# Mutations in an antibody Fv designed against the TnpV protein

Target, TnpV from Eubacteriales: MEKYDENENLKKEYYDESNGLWYKLKGDYYYPMIAVPKQEKISLGKYGRARLNYIKQHKKYLYTELMMTGTLNQHLAEIDKTANQIVNEIVCEMARKENVPIHYDGKMNQLEWVGLMNNYKNCAKEIIYSESIYY

Starting Fv, numbered sequentially along each chain: VH: QVQLQQSGSELVRPGASVKLSCKASGYSFTVGLMHWVKQRPGQGLEWIGTIITVGGITYYDEKFKNKATLTVDTSSSTAFMQLSSLTSEDSAVYFCTRLVRDKASPTPFLYWGQGTLVTVSA VL: QAVVTQESALTTSPGETVTLTCRSSTGAITYAHLINWVQEKPDHFFTGLIGDMYNRRPGVPARFSGSLIGHKAALTITGAQTEDESVYFCALIYFFNFVFGGGTKLTVL

Modelled complex:
């Protein structure tokens, strides 16, 4: 057994010839050292960060799979892009139905316009969080 | 308790239109989704489309985008599907369904209406 | 364009373990897919069994379990009962898009 060094301490890493894997000691257990594929470095928006926090806490199988396949950042970027796109679609449609301009045009009080647009955004965000991000 | 109550059976002639309803209760309809599904006799299930209640944004399967029209009435918590230019191929049972996360479980599950039979007969 | 494939029919006996599978034509099924398993009982009565791949809906018997096996979603019935004779559908859900499998008719003899 080559888990132990010459001082009878557990090695931090050892090679198991029976299965061809290196193992790393983490706490009280050895784990196989399977290389994690390189992840693309990206900037995450709020939906991507919320998704990350959610899957780390509540969808551990998904989180582990995305880490092991090197697709975590791709998944989070897709969530960010899609969520922003849908939020924009909902905001635009809500504004259109209430005859509120998408861009401030000076015809109404500016604080009122900002308040309406923020309300539309908050409604759209509620849907995206409840129906997509927190799945 | 989530419930999806659908309108009654329809017997219609080819070329006509029909409007089916799905009344939701037991969850907040004003911020949510509704899906519609078709089942022909002895066949599997086909997703028709989805409507987001806020803003009325719709997504359709390609096969149904010229057949079905999804709408909502938030004041009555009711979703609607209109089927136009009916043919015998539209004879089926139609369901509304939705993923709902109840208070007892953080996981969303599909809840189903009882179905509405549409029969297109000459 | 995506096609979800299930066994058309399976036969088992009371007390046996049976596994139904669900495969996508567009690639591997992953934990990123919201896999739901739905039971159809007589007279078009649909009820959800499994949500989000492996989560059993409250009130569903413990003999039903969902899993990911290789590239397929799976529904396992451990100790099948005669009342489990039904048609079972998987639903592949991603954002607002749905694809249903063709359904598996389970016979319990």
């Amino acid at each position: 057994m080559e888990k132990y060094d010459e001082n009878e301490n557990l090695k931090k890493e050892y090679y198991d010839e029976s299965n061809g894997l290196w193992y790393k000691l983490k706490g009280d257990y050895y784990y196989p050292m399977i290389a994690v594929p390189k992840q693309e470095k990206i900037s995450l928006g709020k939906y991507g960060r919320a998704r990350l926090n959610y899957i780390k806490q509540h969808k551990k199988y998904l989180y582990t799979e995305l880490m092991m396949t090197g697709t975590l950042n791709q998944h989070l970027a897709e969530i960010d892009k899609t969520a922003n796109q849908i939020v924009n679609e909902i905001v635009c449609e809500m504004a259109r139905k209430e005859n509120v301009p998408i861009h401030y045009d000076g015809k109404m009080n500016q604080l009122e316009w900002v308040g309406l647009m923020n309300n539309y955004k908050n409604c759209a965000k509620e849907i995206i969080y409840s129906e997509s991000i927190y799945y | 308790q989530v419930q999806l109550q659908q309108s009654g059976s329809e017997l219609v002639r080819p070329g006509a239109s029909v409007k089916l309803s799905c009344k939701a209760s037991g969850y907040s309809f004003t911020v949510g989704l509704m899906h519609w599904v078709k089942q022909r006799p002895g066949q599997g299930l086909e997703w028709i489309g989805t409507i987001i209640t806020v803003g009325g944004i719709t997504y359709y399967d390609e096969k149904f985008k010229n057949k079905a029209t999804l709408t909502v009435d938030t004041s009555s918590s009711t979703a609607f599907m209109q089927l136009s230019s009916l043919t015998s191929e539209d004879s089926a049972v139609y369901f509304c369904t939705r993923l709902v996360r109840d208070k007892a479980s953080p996981t969303p599950f599909l809840y189903w209406g009882q179905g509405t039979l549409v029969t297109v007969s000459a | 364009q995506a096609v979800v494939t299930q066994e058309s029919a399976l036969t088992t006996s009371p007390g046996e373990t049976v596994t139904l599978t669900c495969r996508s034509s567009t690639g591997a099924i992953t934990y990123a897919h919201l896999i739901n398993w739905v039971q159809e009982k007589p007279d078009h009565f649909f009820t959800g069994l499994i949500g989000d791949m492996y989560n059993r809906r409250p009130g569903v018997p413990a003999r039903f379990s969902g899993s990911l096996i290789g590239h397929k979603a799976a529904l396992t019935i451990t100790g099948a009962q005669t009342e489990d004779e039904s048609v079972y559908f998987c639903a592949l859900i991603y954002f607002f898009n749905f694809v249903f499998g063709g359904g598996t008719k389970l016979t319990v003899l």

All structures and binding outcomes described here are computed rather than measured.

## Step 1: light-chain F96P

The light-chain F96P variant is predicted to bind worse than the starting design, which remains the baseline. Phe96 rests against target Ile86, whereas the proline variant cannot be placed reliably. Proline offers less hydrophobic surface and constrains the backbone, and either could account for the loss.

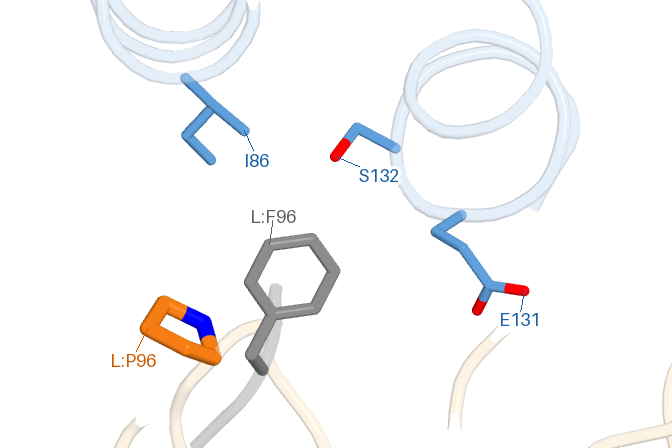
Light-chain F96P, with the old side chain in gray, the new in orange, and target Ile86, Glu131 and Ser132 in blue. Only one of the repeated predictions is pictured each time, with dashes for its possible hydrogen bonds; the description keeps to bonds found in a majority of the models.

## Step 2: heavy-chain I57V + light-chain H33N + Y94S

By the model's reckoning, heavy-chain I57V + light-chain H33N + Y94S gives a stronger binder, which becomes the baseline. Heavy-chain Val57 keeps the packing against target Ile90 and Glu93 and adds Glu89, while heavy-chain Val54 gains target Cys123.

Light-chain Ser94 gives up the tyrosine's hydrogen bond and packing with target Glu78, and light-chain Phe95 loses target Ile79. Light-chain position 33 has no stable contact in either form. A better heavy-chain fit may outweigh these losses, but no single mutation can be credited.

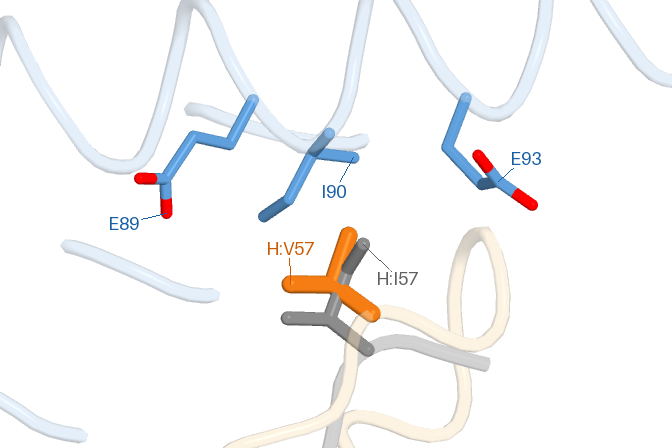
Heavy-chain I57V with target Glu89, Ile90 and Glu93.

## Step 3: heavy-chain L110F

In the modelled complex, heavy-chain L110F reduces affinity and is dropped. Neither side chain engages the target consistently. Elsewhere, light-chain Asn36 gains a hydrogen bond to target Tyr135, and heavy-chain Val54 loses target Cys123. The effect is probably indirect, and the contacts do not clearly explain it.

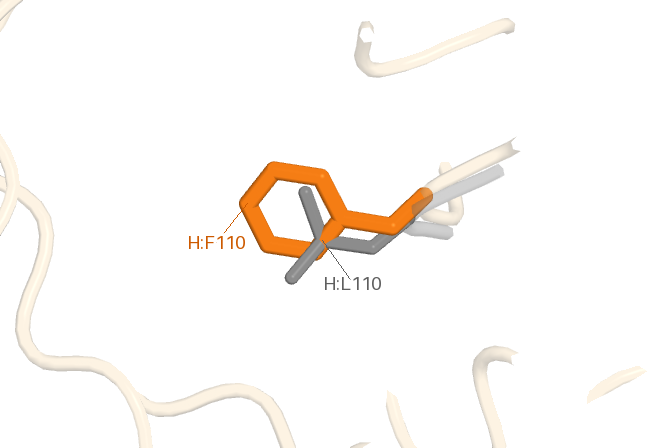
Heavy-chain L110F, with no target residue near enough to draw.

## Step 4: heavy-chain V31K + light-chain Y54S

The prediction for heavy-chain V31K + light-chain Y54S is a gain in affinity, and both are carried forward. Val31 lies against target Glu126 and Ile127; Lys31 retains only Glu126 but forms a salt bridge with it. Ser54 lacks the tyrosine's contact with target Tyr61, and heavy-chain Val54 and Leu99 lose their packing against target Cys123 and Tyr135, respectively. The new charge pair plausibly compensates, although neither mutation is tested alone.

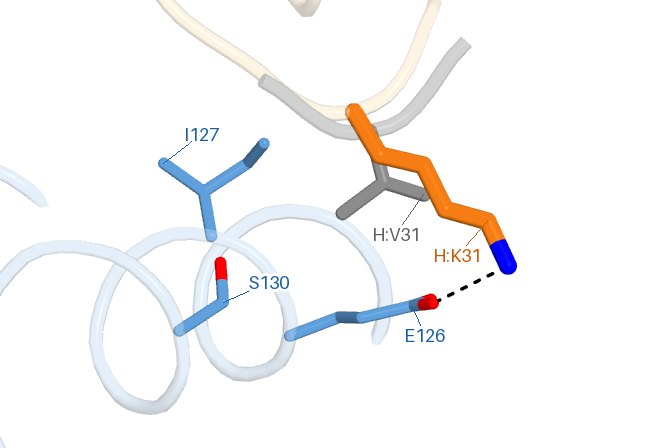
Heavy-chain V31K with target Glu126, Ile127 and Ser130.

## Step 5: heavy-chain K31N + Y59S + R101N

Once heavy-chain K31N + Y59S + R101N is introduced, the computed interaction weakens sharply, so the baseline stands. Neutral Asn31 loses the salt bridge to target Glu126. Ser59 loses the hydrogen bond to target Glu89 and only grazes Asn19 and Leu21. Arg101 hydrogen-bonds to the target backbone at Ser130 and Tyr134 and packs against Tyr135, whereas Asn101 merely brushes Lys59, Leu62 and Tyr135.

The Fv also shifts, losing further contacts with target Lys97, Tyr135 and Thr82. Shortening three polar side chains together probably removes anchors that hold it in position.

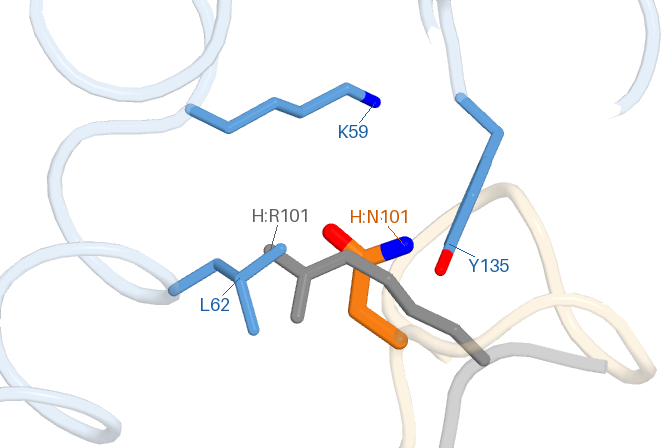
Heavy-chain R101N with target Lys59, Leu62 and Tyr135, the old binder superimposed on the new pose.

## Step 6: light-chain Y31F

Light-chain Y31F leaves the Fv's predicted binding about the same and is not adopted. Both residues pack against target Leu62 and Glu65 and make a backbone hydrogen bond to Glu65. The tyrosine hydroxyl therefore appears dispensable.

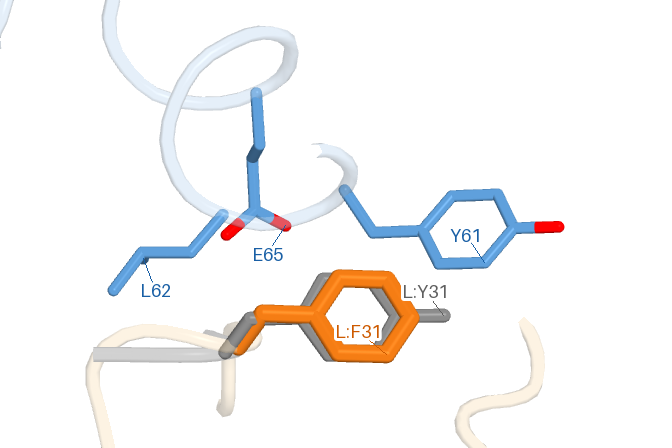
Light-chain Y31F with target Tyr61, Leu62 and Glu65.

## Step 7: heavy-chain T30M + V57W

The heavy-chain T30M + V57W variant is expected to bind far worse and is discarded. In the baseline, Thr30 just reaches target Ile127, and Val57 sits against target Glu89 and Ile90. The variant has no reliable binding geometry. Tryptophan may be too bulky to fit against this helix, but the methionine could also contribute.

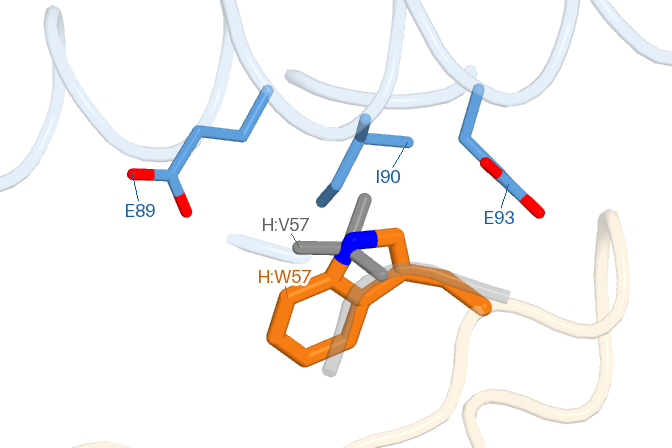
Heavy-chain V57W with target Glu89, Ile90 and Glu93.

## Step 8: heavy-chain Y59G

The model rates heavy-chain Y59G a weaker binder than the baseline, so Tyr59 stays. Glycine removes the hydrogen bond to target Glu89. Heavy-chain Pro108 also loses target Tyr135, and light-chain Phe96 loses target Thr82. This single mutation suggests that the tyrosine supplies a useful polar contact and helps seat the wider interface.

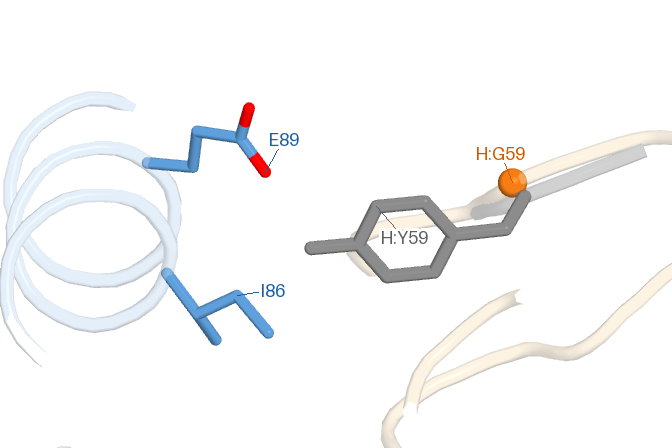
Heavy-chain Y59G with target Ile86 and Glu89.

## Step 9: heavy-chain G55A

In the predicted complex, heavy-chain G55A enhances affinity and joins the baseline. Alanine preserves glycine's backbone hydrogen bond to target Lys97 and adds packing against Ile90 and Glu93. Heavy-chain Val57 regains target Glu93, and light-chain Phe95 picks up target Ile128. The added methyl group probably fills a small gap beside the helix.

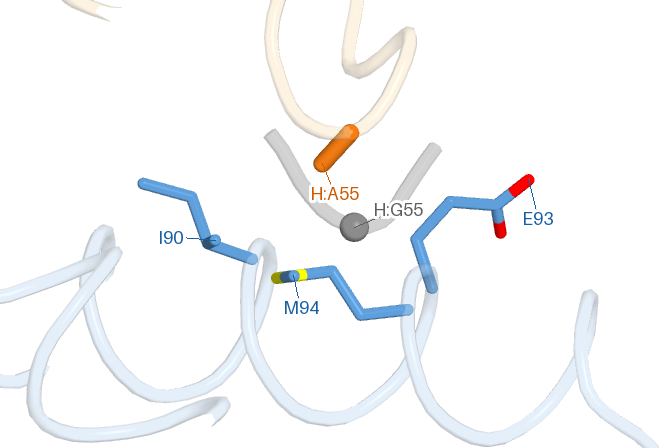
Heavy-chain G55A with target Ile90, Glu93 and Met94.

## Step 10: heavy-chain R101I + light-chain F96Y

The prediction for heavy-chain R101I + light-chain F96Y is a large loss in affinity, and neither is kept. The variant's placement is too uncertain to assign contacts. Isoleucine's side chain cannot reproduce the hydrogen bonds from Arg101 to the target backbone at Ser130 and Tyr134. Tyrosine adds a polar hydroxyl to a ring that packs against target Thr82 and Ile86. Either change, or both, could be responsible.

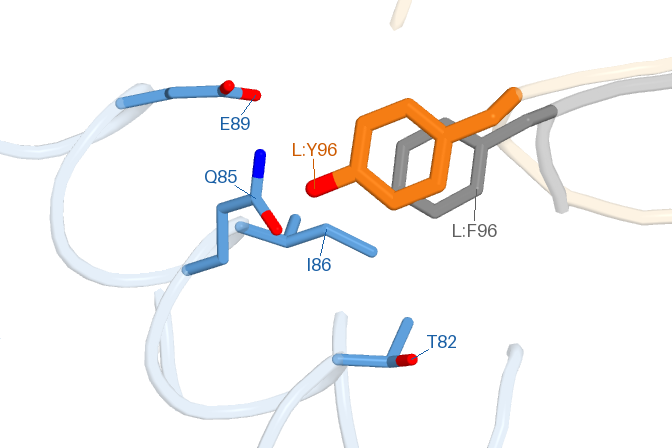
Light-chain F96Y with target Thr82, Gln85, Ile86 and Glu89.

## Step 11: heavy-chain R101K + P106G + light-chain F96P

With heavy-chain R101K + P106G + light-chain F96P, the modelled interaction weakens, and the baseline is retained. Lys101 keeps the hydrogen bonds to the target backbone at Ser130 and Tyr134 but no longer packs against Ser130. Pro96 contacts target Ile86 but loses Thr82. Position 106 has no stable contact either way, though glycine may loosen the loop. Reduced packing could explain the result, even though heavy-chain Tyr59 gains packing against target Glu89.

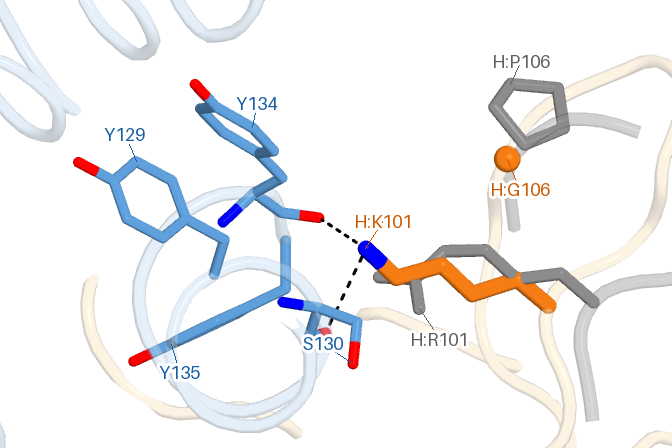
Heavy-chain R101K + P106G with target Tyr129, Ser130, Tyr134 and Tyr135.

## Step 12: heavy-chain V54I

Heavy-chain V54I makes no real difference to computed binding and is not carried forward. Val54 only skims target Ile90, Met94, Cys123 and Ile127. The larger isoleucine packs against the last three, and heavy-chain Tyr59 adds packing against target Glu89. This hydrophobic patch seems to accommodate the extra carbon without rewarding it.

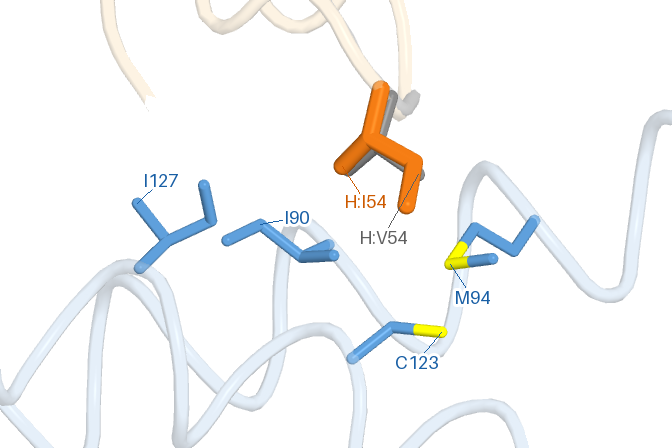
Heavy-chain V54I with target Ile90, Met94, Cys123 and Ile127.

## Step 13: heavy-chain V54I + R101K + S105T

The heavy-chain V54I + R101K + S105T variant is predicted to bind worse and is set aside. Ile54 packs as in step 12, and position 105 makes no lasting contact in either form. Lys101 bonds to the target backbone at Tyr134 but loses Ser130, while it and heavy-chain Leu99 gain target Tyr135. Because V54I alone is about neutral, R101K is the likelier cause, though S105T is not excluded.

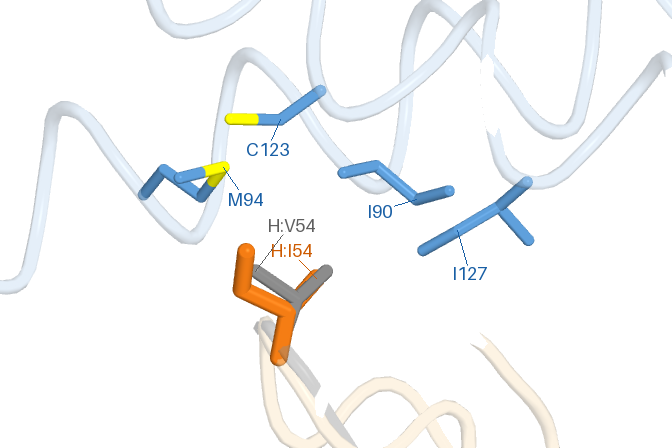
Heavy-chain V54I beside target Ile90, Met94, Cys123 and Ile127.

## Step 14: heavy-chain T53P + R101K + light-chain N55I

According to the model, heavy-chain T53P + R101K + light-chain N55I gives a weaker binder, leaving the baseline unchanged. Lys101 only grazes target Tyr134 and lacks arginine's hydrogen bonds. The other two positions have no persistent target contact before or after. The missing bonds are a plausible cause, although proline could also reshape its loop.

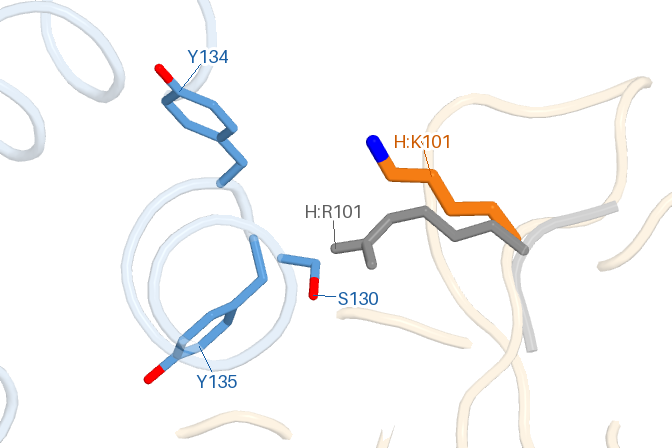
Heavy-chain R101K with target Ser130, Tyr134 and Tyr135.

## Heavy-chain V31K + G55A + I57V with light-chain H33N + Y54S + Y94S

The best design is the baseline set in step 9. It is predicted to bind far better than the starting Fv, and its interface is modelled with confidence.

Final Fv: VH: QVQLQQSGSELVRPGASVKLSCKASGYSFTKGLMHWVKQRPGQGLEWIGTIITVAGVTYYDEKFKNKATLTVDTSSSTAFMQLSSLTSEDSAVYFCTRLVRDKASPTPFLYWGQGTLVTVSA VL: QAVVTQESALTTSPGETVTLTCRSSTGAITYANLINWVQEKPDHFFTGLIGDMSNRRPGVPARFSGSLIGHKAALTITGAQTEDESVYFCALISFFNFVFGGGTKLTVL

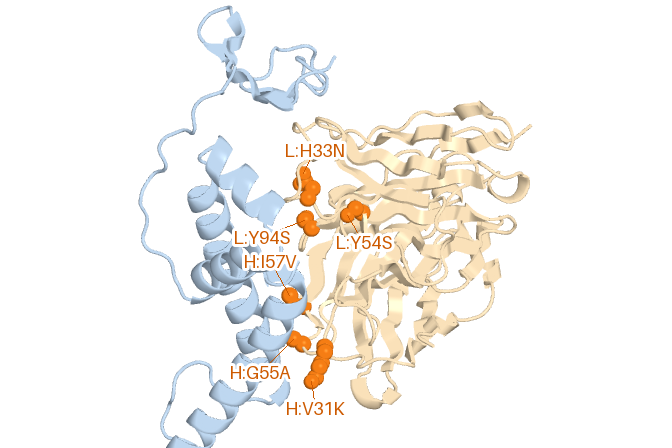
The final complex, with the target in pale blue, the binder in pale orange and the mutated side chains as orange spheres.

The predictions favor polar anchors on the heavy chain: Lys31 and Arg98 opposite target Glu126 and Glu131, Tyr59 at target Glu89, and Arg101 at the target backbone of Ser130 and Tyr134. Only Tyr59 is tested alone, and Arg98 is never varied. Compact nonpolar residues, heavy-chain Ala55 and Val57, suit the helix around target Ile90, while heavy-chain position 54 accepts valine or isoleucine.

On the light chain, the predictions favor Phe96 against target Thr82 and Ile86, and accept tyrosine or phenylalanine at position 31 beside target Leu62 and Glu65. They disfavor proline at light-chain 96, glycine at heavy-chain 59 and phenylalanine at heavy-chain 110. On the evidence of combined mutations only, they also argue against tyrosine at light-chain 96, tryptophan at heavy-chain 57 and replacing heavy-chain Arg101, even with lysine.